# Substitutions in a minibinder against a Rhodospirillales thermonuclease family protein

The target was a thermonuclease family protein from Rhodospirillales.

Target sequence: MRHFRIGLVASALLALVAPREANAQWREPDRTLPAHPSSCTVARVIDGDTLQCTDGRRIRLRGIDAPERGERGHRAATEALRRRVEGRSVTVTPHHINRGRIVADVTVEGRNVGQELDRLGHSKRRGARR

Starting binder sequence: AKAYFENVMKKYPDNPEAREIYEKFMAEYEANGGDEDDIDDEIINELIAQMAAVVEEEERRAA

Predicted complex (target, then binder):
């Protein structure tokens, strides 16, 4: 008759630690795209709106729609991007993935490279300016 | 790519693997008239991957 129930008081604090990570699948959980800015060492410029990082990421610059190979202005746009980014560390801020490329804002010293190239007349169409 | 390879050689001038990769790139560059856009994509991408691996090892040792 001298048994006092020693109840371990389960703290309700566990109710505050809902597994938030388990519920992060709504809004197009990007299986491959980091949501935050990252560093990229630019190994190669492919054309006036596409570059490749040393880690293999292919980046499509937002804000510029450069001429394709064989179109007027292709070489000029390619060299303009190359001069600004090749061999340098740049900041890549992802937007989405399209056809195996990361569509992103690329900044160097706080300046958006895609917008700069577009402003300099390297876009072939107006649509890239939006 | 040329600017990247040149930057690596400036940073690691005594690395023999980086030197070999750089020399292979320069041979392709010169064979294509000094226009890297005329180098076969598979060749230039392989050289980039090899150089990136060398740089990763050098950065690991320096850390």
């Amino acid at each position: 008759m001298r048994h006092f129930r020693i109840g371990l008081v389960a703290s309700a604090l566990l109710a505050l630690v809902a597994p938030r990570e388990a519920n992060a699948q709504w809004r197009e959980p990007d299986r491959t795209l980091p949501a935050h800015p990252s560093s990229c060492t630019v190994a190669r410029v492919i054309d006036g709106d596409t570059l490749q990082c040393t880690d293999g990421r292919r980046i499509r610059l937002r804000g510029i729609d450069a001429p394709e190979r064989g179109e007027r202005g292709h070489r000029a746009a390619t060299e303009a991007l190359r001069r600004r980014v090749e061999g340098r560390s740049v900041t890549v801020t992802p937007h989405h993935i399209n056809r195996g490329r990361i569509v992103a804002d690329v900044t160097v010293e706080g300046r958006n490279v895609g917008q700069e190239l577009d402003r300099l007349g390297h876009s072939k169409r107006r649509g890239a300016r939006r | 790519a040329k600017a990247y390879f040149e930057n690596v050689m400036k940073k690691y001038p005594d690395n023999p693997e980086a030197r070999e990769i750089y020399e292979k790139f320069m041979a392709e560059y010169e064979a294509n008239g000094g226009d890297e856009d005329d180098i076969d994509d598979e060749i230039i991408n392989e050289l980039i991957a090899q150089m990136a691996a060398v740089v990763e090892e050098e950065e690991r040792r320096a850390a």

All structures were computed, and every binding outcome was judged from those predicted interfaces rather than measured.

## Helix 1 and its partners on the target strands

The predicted effect of Y4F, D35G and I48A together was strongly unfavorable for binding. In the starting design, binder Y4 in helix 1 packed against target T41, A43 and T54, loop residue D35 formed a salt bridge with target R75, and I48 in helix 3 rested on target A43 and R44. The variant could not be placed reliably on the target. It had lost a hydroxyl, a charge and hydrophobic bulk at once, so the costs could not be separated. The starting design remained the current lead.

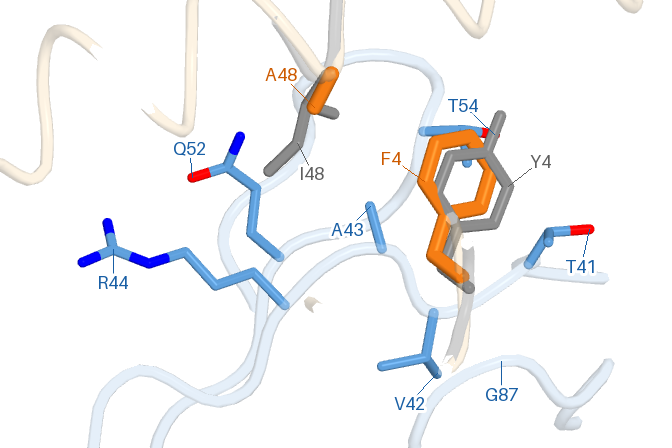
Y4F and I48A laid onto the earlier pose near target T41, A43, R44 and T54, with old side chains in gray, new ones in orange and target residues in blue. Each close-up shows one of several predicted models, with close polar atoms joined by dashes; the text counts only contacts that most of the models share.

With A1F, Y4H and D37E, predicted affinity appeared far lower than that of the current lead. Binder A1, at the N-terminus, had made a backbone hydrogen bond to target E86, and loop residue D37 a salt bridge with target R82. No dependable pose emerged. Glutamate preserved the charge at 37, but its extra length, the bulky phenylalanine or the smaller, more polar ring at 4 could each have disturbed the fit.

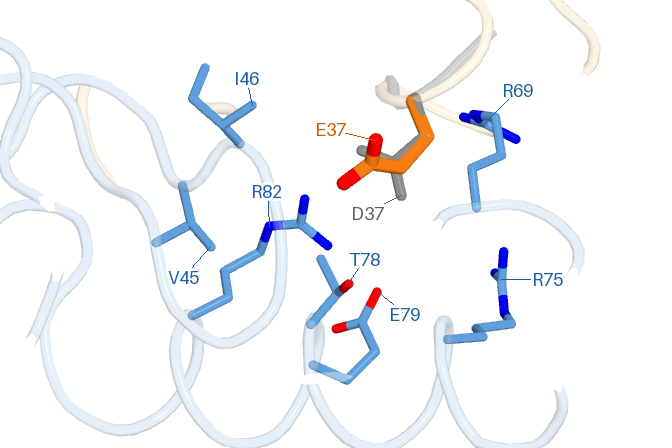
D37E laid onto the earlier pose near target R69, R75, T78 and R82.

The A1Q and A52Y variant performed far worse than the current lead in the predictions. Binder A52 in helix 3 had only grazed target T54. A tyrosine might have been too large there, but the position of the binder was too uncertain to show a clash.

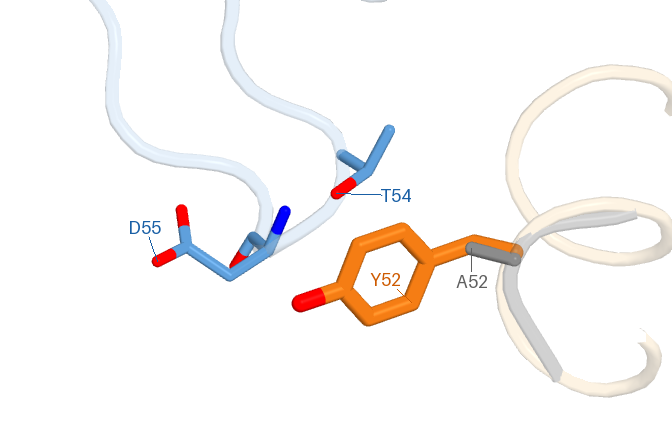
A52Y laid onto the earlier pose beside target T54 and D55.

Paired with E20A, A1Q again fell far below the current lead in modelled binding, with no reliable pose. Binder E20 in helix 2 had made no consistent target contact, which made A1Q the likelier cause, although an effect of E20A on the fold could not be excluded. A backbone hydrogen bond needs no particular side chain, so the difficulty at position 1 may have been one of space.

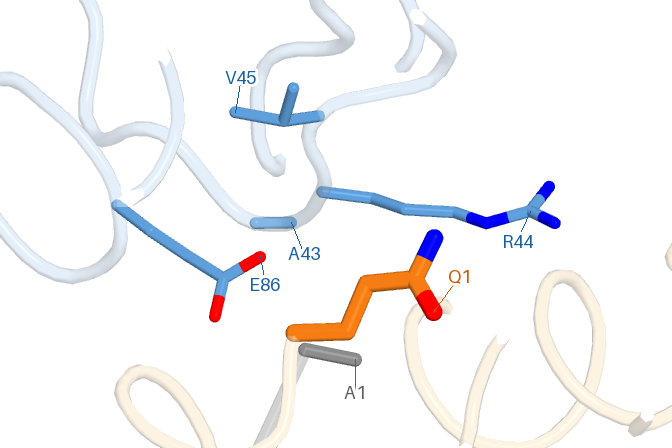
A1Q laid onto the earlier pose near target A43, R44, V45 and E86.

## Polar contacts around target G87, R82 and R44

Built from the current lead, the N7L and D37N variant was predicted to be neither appreciably stronger nor weaker. Binder N7 in helix 1 had hydrogen-bonded to the backbone of target G87, whereas leucine packed against that residue. N37 gave up the salt bridge with target R82 and hydrogen-bonded to the backbone of target I46. Elsewhere, binder K2 gained a backbone hydrogen bond to target E86, and binder D41 a salt bridge with target R58. The gains apparently offset the losses, and neither substitution was kept.

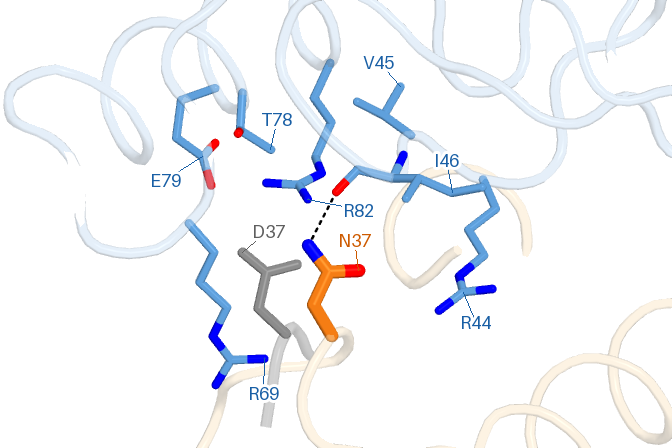
D37N among target R44, I46, T78 and R82.

When D41A and I44R were made, the binder was expected to bind far less well. In helix 3, D41 had formed a salt bridge with target R44, and I44 had packed against the same arginine. Binder A41 made no lasting contact, while the new arginine still packed there but brought two positive charges together. Binder D37 switched from target R82 to R44, binder I48 moved off target R44 and onto T54, and binder A3 lost its backbone hydrogen bond to target E86. Removing an acid and adding a base beside the target arginine probably drove both the rearrangement and the decline.

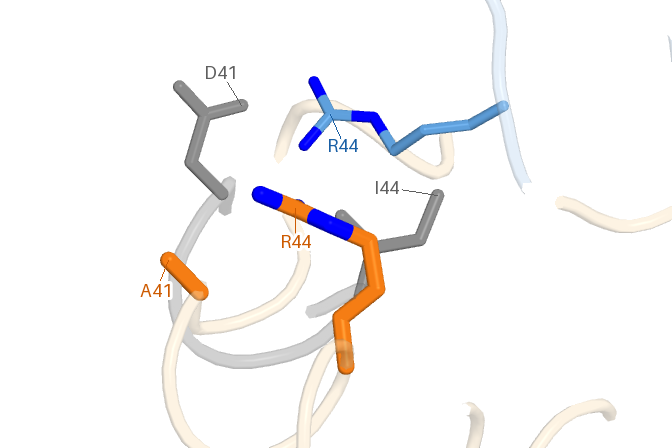
Binder substitutions I44R and D41A beside target R44.

## Helix 3, the N-terminus and the acidic loop

The computed effect of A1Y, A3S and N45W was highly unfavorable for binding. Binder A3 had packed on target E86 as well as hydrogen-bonding to it through the backbone, and N45 in helix 3 had hydrogen-bonded to target R44. The variant had no well-defined pose. Large aromatic groups in place of small residues could have crowded either site, and the part played by serine was unknown.

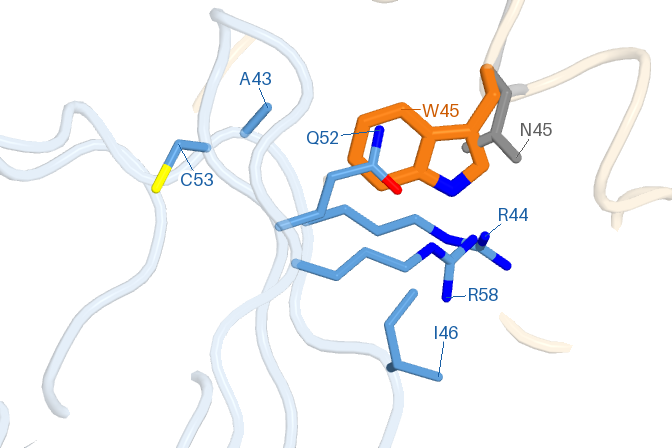
N45W laid onto the earlier pose near target R44, Q52 and R58.

The modelled affinity of the N45W and I48F variant also seemed far below that of the current lead, and its placement was uncertain. These binder positions lay about a helical turn apart, both facing target R44. Aromatic rings can stack on arginine, but here they may have needed more room than the asparagine and isoleucine they replaced.

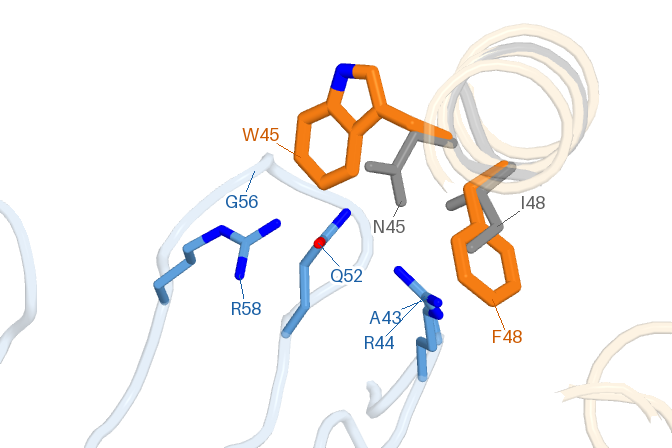
N45W and I48F laid onto the earlier pose near target A43, R44, Q52 and R58.

In the models, the Y4N, D35P and D37E variant fared far worse than the current lead and found no convincing pose. Asparagine lacked the broad ring that binder Y4 had laid across the target. Proline removed the partner of target R75 and restricted the loop backbone, while glutamate lengthened the partner of target R82. Any of these could have contributed.

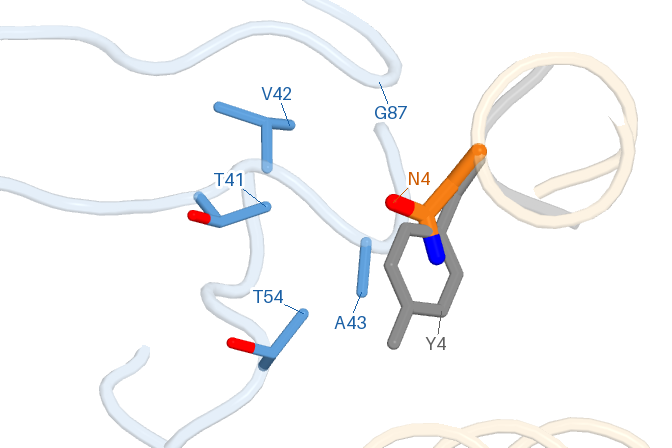
Y4N laid onto the earlier pose near target T41, A43 and T54.

The E36L and A52L variant showed weaker predicted binding than the current lead. Binder E36 in the loop had sat close to the like-charged target E86, and L36 instead packed on target R82. Binder L52 turned a marginal contact with target T54 into packing. Both changes looked helpful locally, so the contacts did not explain the decline.

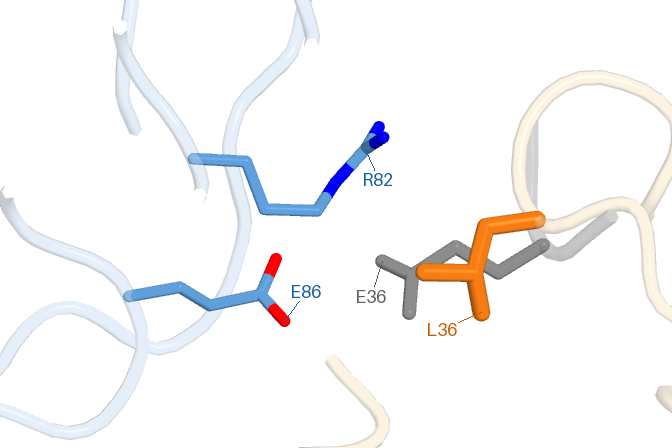
E36L near target R82 and E86, with the old binder laid onto the new pose.

Derived from the current lead, the K2T and I48V variant was predicted to be the weaker binder. Position 2 in helix 1 only brushed target E86, whether lysine or threonine. Binder V48 still packed on target A43 but no longer reached target R44. The loss of one methylene group at 48 was therefore the more plausible cause, though it was not tested alone.

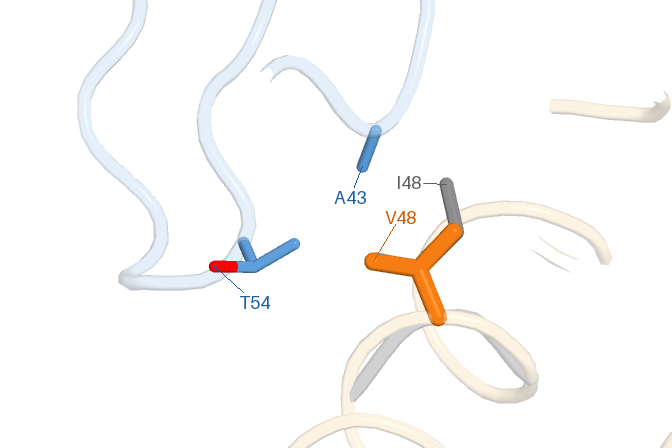
I48V near target A43 and T54, with the old binder laid onto the new pose.

With Y4S, N7T and I48D introduced, the binder was expected to bind much more weakly, and no trustworthy pose was obtained. Binder Y4 and I48 had both covered target A43. Serine and aspartate probably could not replace that nonpolar packing, even with target R44 nearby to attract an acid. Threonine at 7 may also have fallen short of the target G87 backbone.

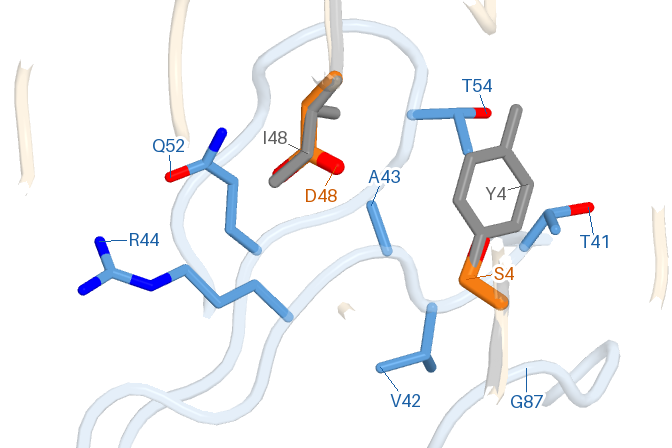
Y4S and I48D laid onto the earlier pose near target T41, A43, R44 and T54.

## Contacts around target R58 and the helix bearing T78

The predicted effect of E6D and N45T was favorable for binding. Binder position 6 in helix 1 made no regular target contact before or after. Binder T45 kept the hydrogen bond to target R44 and added one to target R58, which also gained a salt bridge from binder D41. Binder A1 began packing on target R44. Meanwhile, binder A3 and N7 lost their hydrogen bonds to target E86 and G87, and binder Y4 left target T41. The compact hydroxyl side chain at 45 probably suited the neighboring arginines, although E6D could have contributed indirectly. This variant became the current lead.

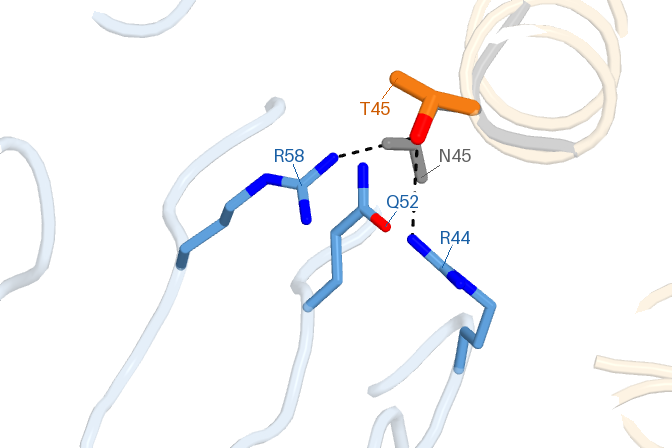
N45T near target R44, Q52 and R58, with the old binder laid onto the new pose.

Adding M26Q, D37L and A49T appeared to raise predicted affinity above that of the current lead. Binder positions 26 in helix 2 and 49 in helix 3 had no persistent target contact in either form. Binder D37 had held a backbone hydrogen bond to target R69 and the salt bridge with target R82, and leucine exchanged these for packing on T78 in a target helix. Binder A3 and N7 regained their hydrogen bonds, while A1 stopped packing on target R44. As with D37N, the charge at 37 seemed dispensable. Nonpolar contact may have served better there, but no variant isolated it. All three substitutions were carried into the current lead.

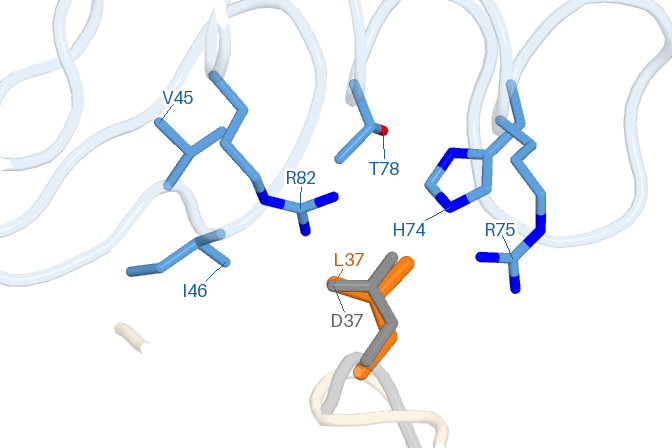
D37L among target H74, R75, T78 and R82.

## The faces of helices 3 and 1 over target A43 and R44

The I44T, T45D and I48K variant performed far worse than the current lead computationally and had no reliable placement. In the lead, binder T45 hydrogen-bonded to target R44, Q52 and R58, flanked by the isoleucines packing on target R44. Aspartate could in principle have paired with the arginines, but the other substitutions reduced hydrophobic packing and put a positive charge near them, which may have outweighed any gain.

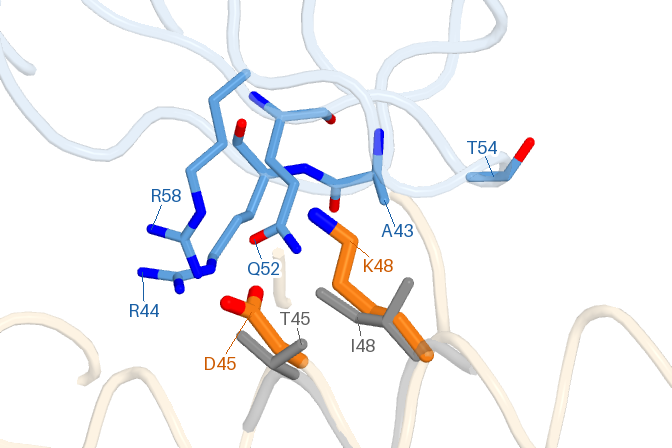
I48K and T45D laid onto the earlier pose near target A43, R44, Q52 and R58.

The Y4R, E36L and I48V variant fell far short of the current lead in predicted binding, without a credible pose. E36L and I48V had each appeared in weaker variants that still held a pose. Replacing the ring of binder Y4 with a flexible, charged chain over target T41, A43 and T54 may have deepened the loss, although the combination itself could have been responsible.

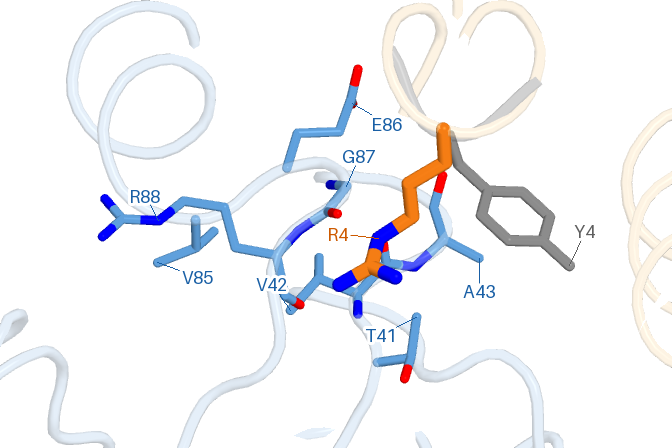
Y4R laid onto the earlier pose near target T41, A43, E86 and G87.

Made from the current lead, the A1E, Y4F and D38N variant was predicted to be much the weaker binder and could not be positioned with confidence. Binder E1 put an acid near target E86, F4 lacked the tyrosine hydroxyl, and N38 removed the charge with which this loop position had paired with target R69. Their separate effects were unresolved, and none was kept.

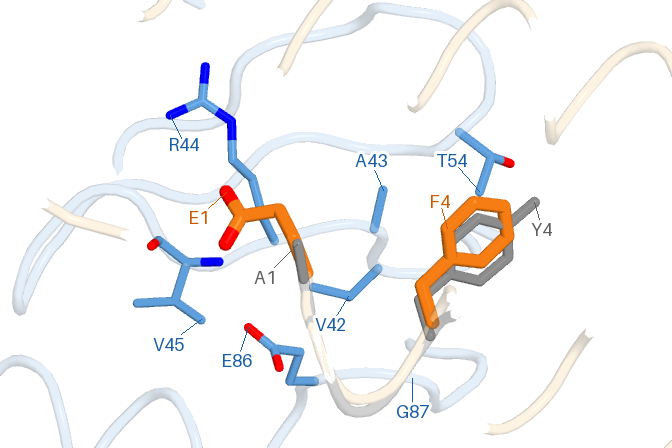
A1E and Y4F laid onto the earlier pose near target A43, R44, T54 and E86.

## What the target wants from a binder

The best design carried E6D, M26Q, D37L, N45T and A49T. Its predicted binding was far better than that of the starting design, and its interface was modelled with confidence.

Final binder sequence: AKAYFDNVMKKYPDNPEAREIYEKFQAEYEANGGDELDIDDEIITELITQMAAVVEEEERRAA

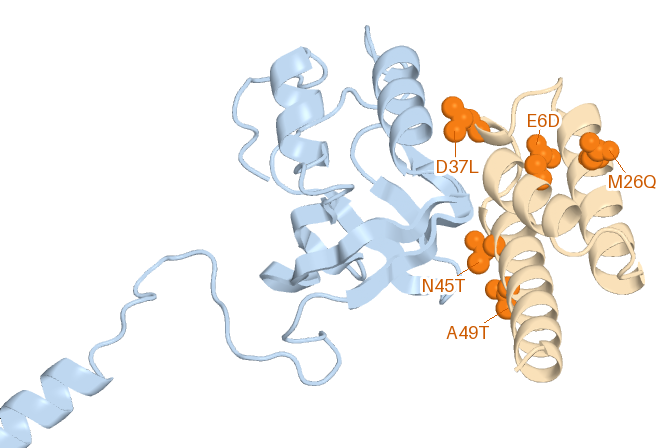
The final complex, with the target in pale blue, the binder in pale orange and side chains that differ from the start as orange spheres.

The predictions favored surrounding target R44 and R58 with an acid at binder position 41, a small hydrogen-bonding threonine at 45, and isoleucines at 44 and 48 for packing on R44 and neighboring A43. In the binder loop, they favored leucine at 37 against target T78, between aspartates at 35 and 38 that paired with target R75 and R69. At the N-terminal end, the preferred design kept alanines at 1 and 3 beside target E86, tyrosine at 4 across target T41, A43 and T54, and asparagine at 7 near target G87, although leucine at 7 was tolerated alongside D37N.

The predictions disfavored variants with larger residues at 1 or 52, any tested replacement of Y4 or I48, tryptophan at 45, or positive charge facing target R44. Because substitutions always came in groups, these preferences were inferences from combinations rather than established effects of single residues.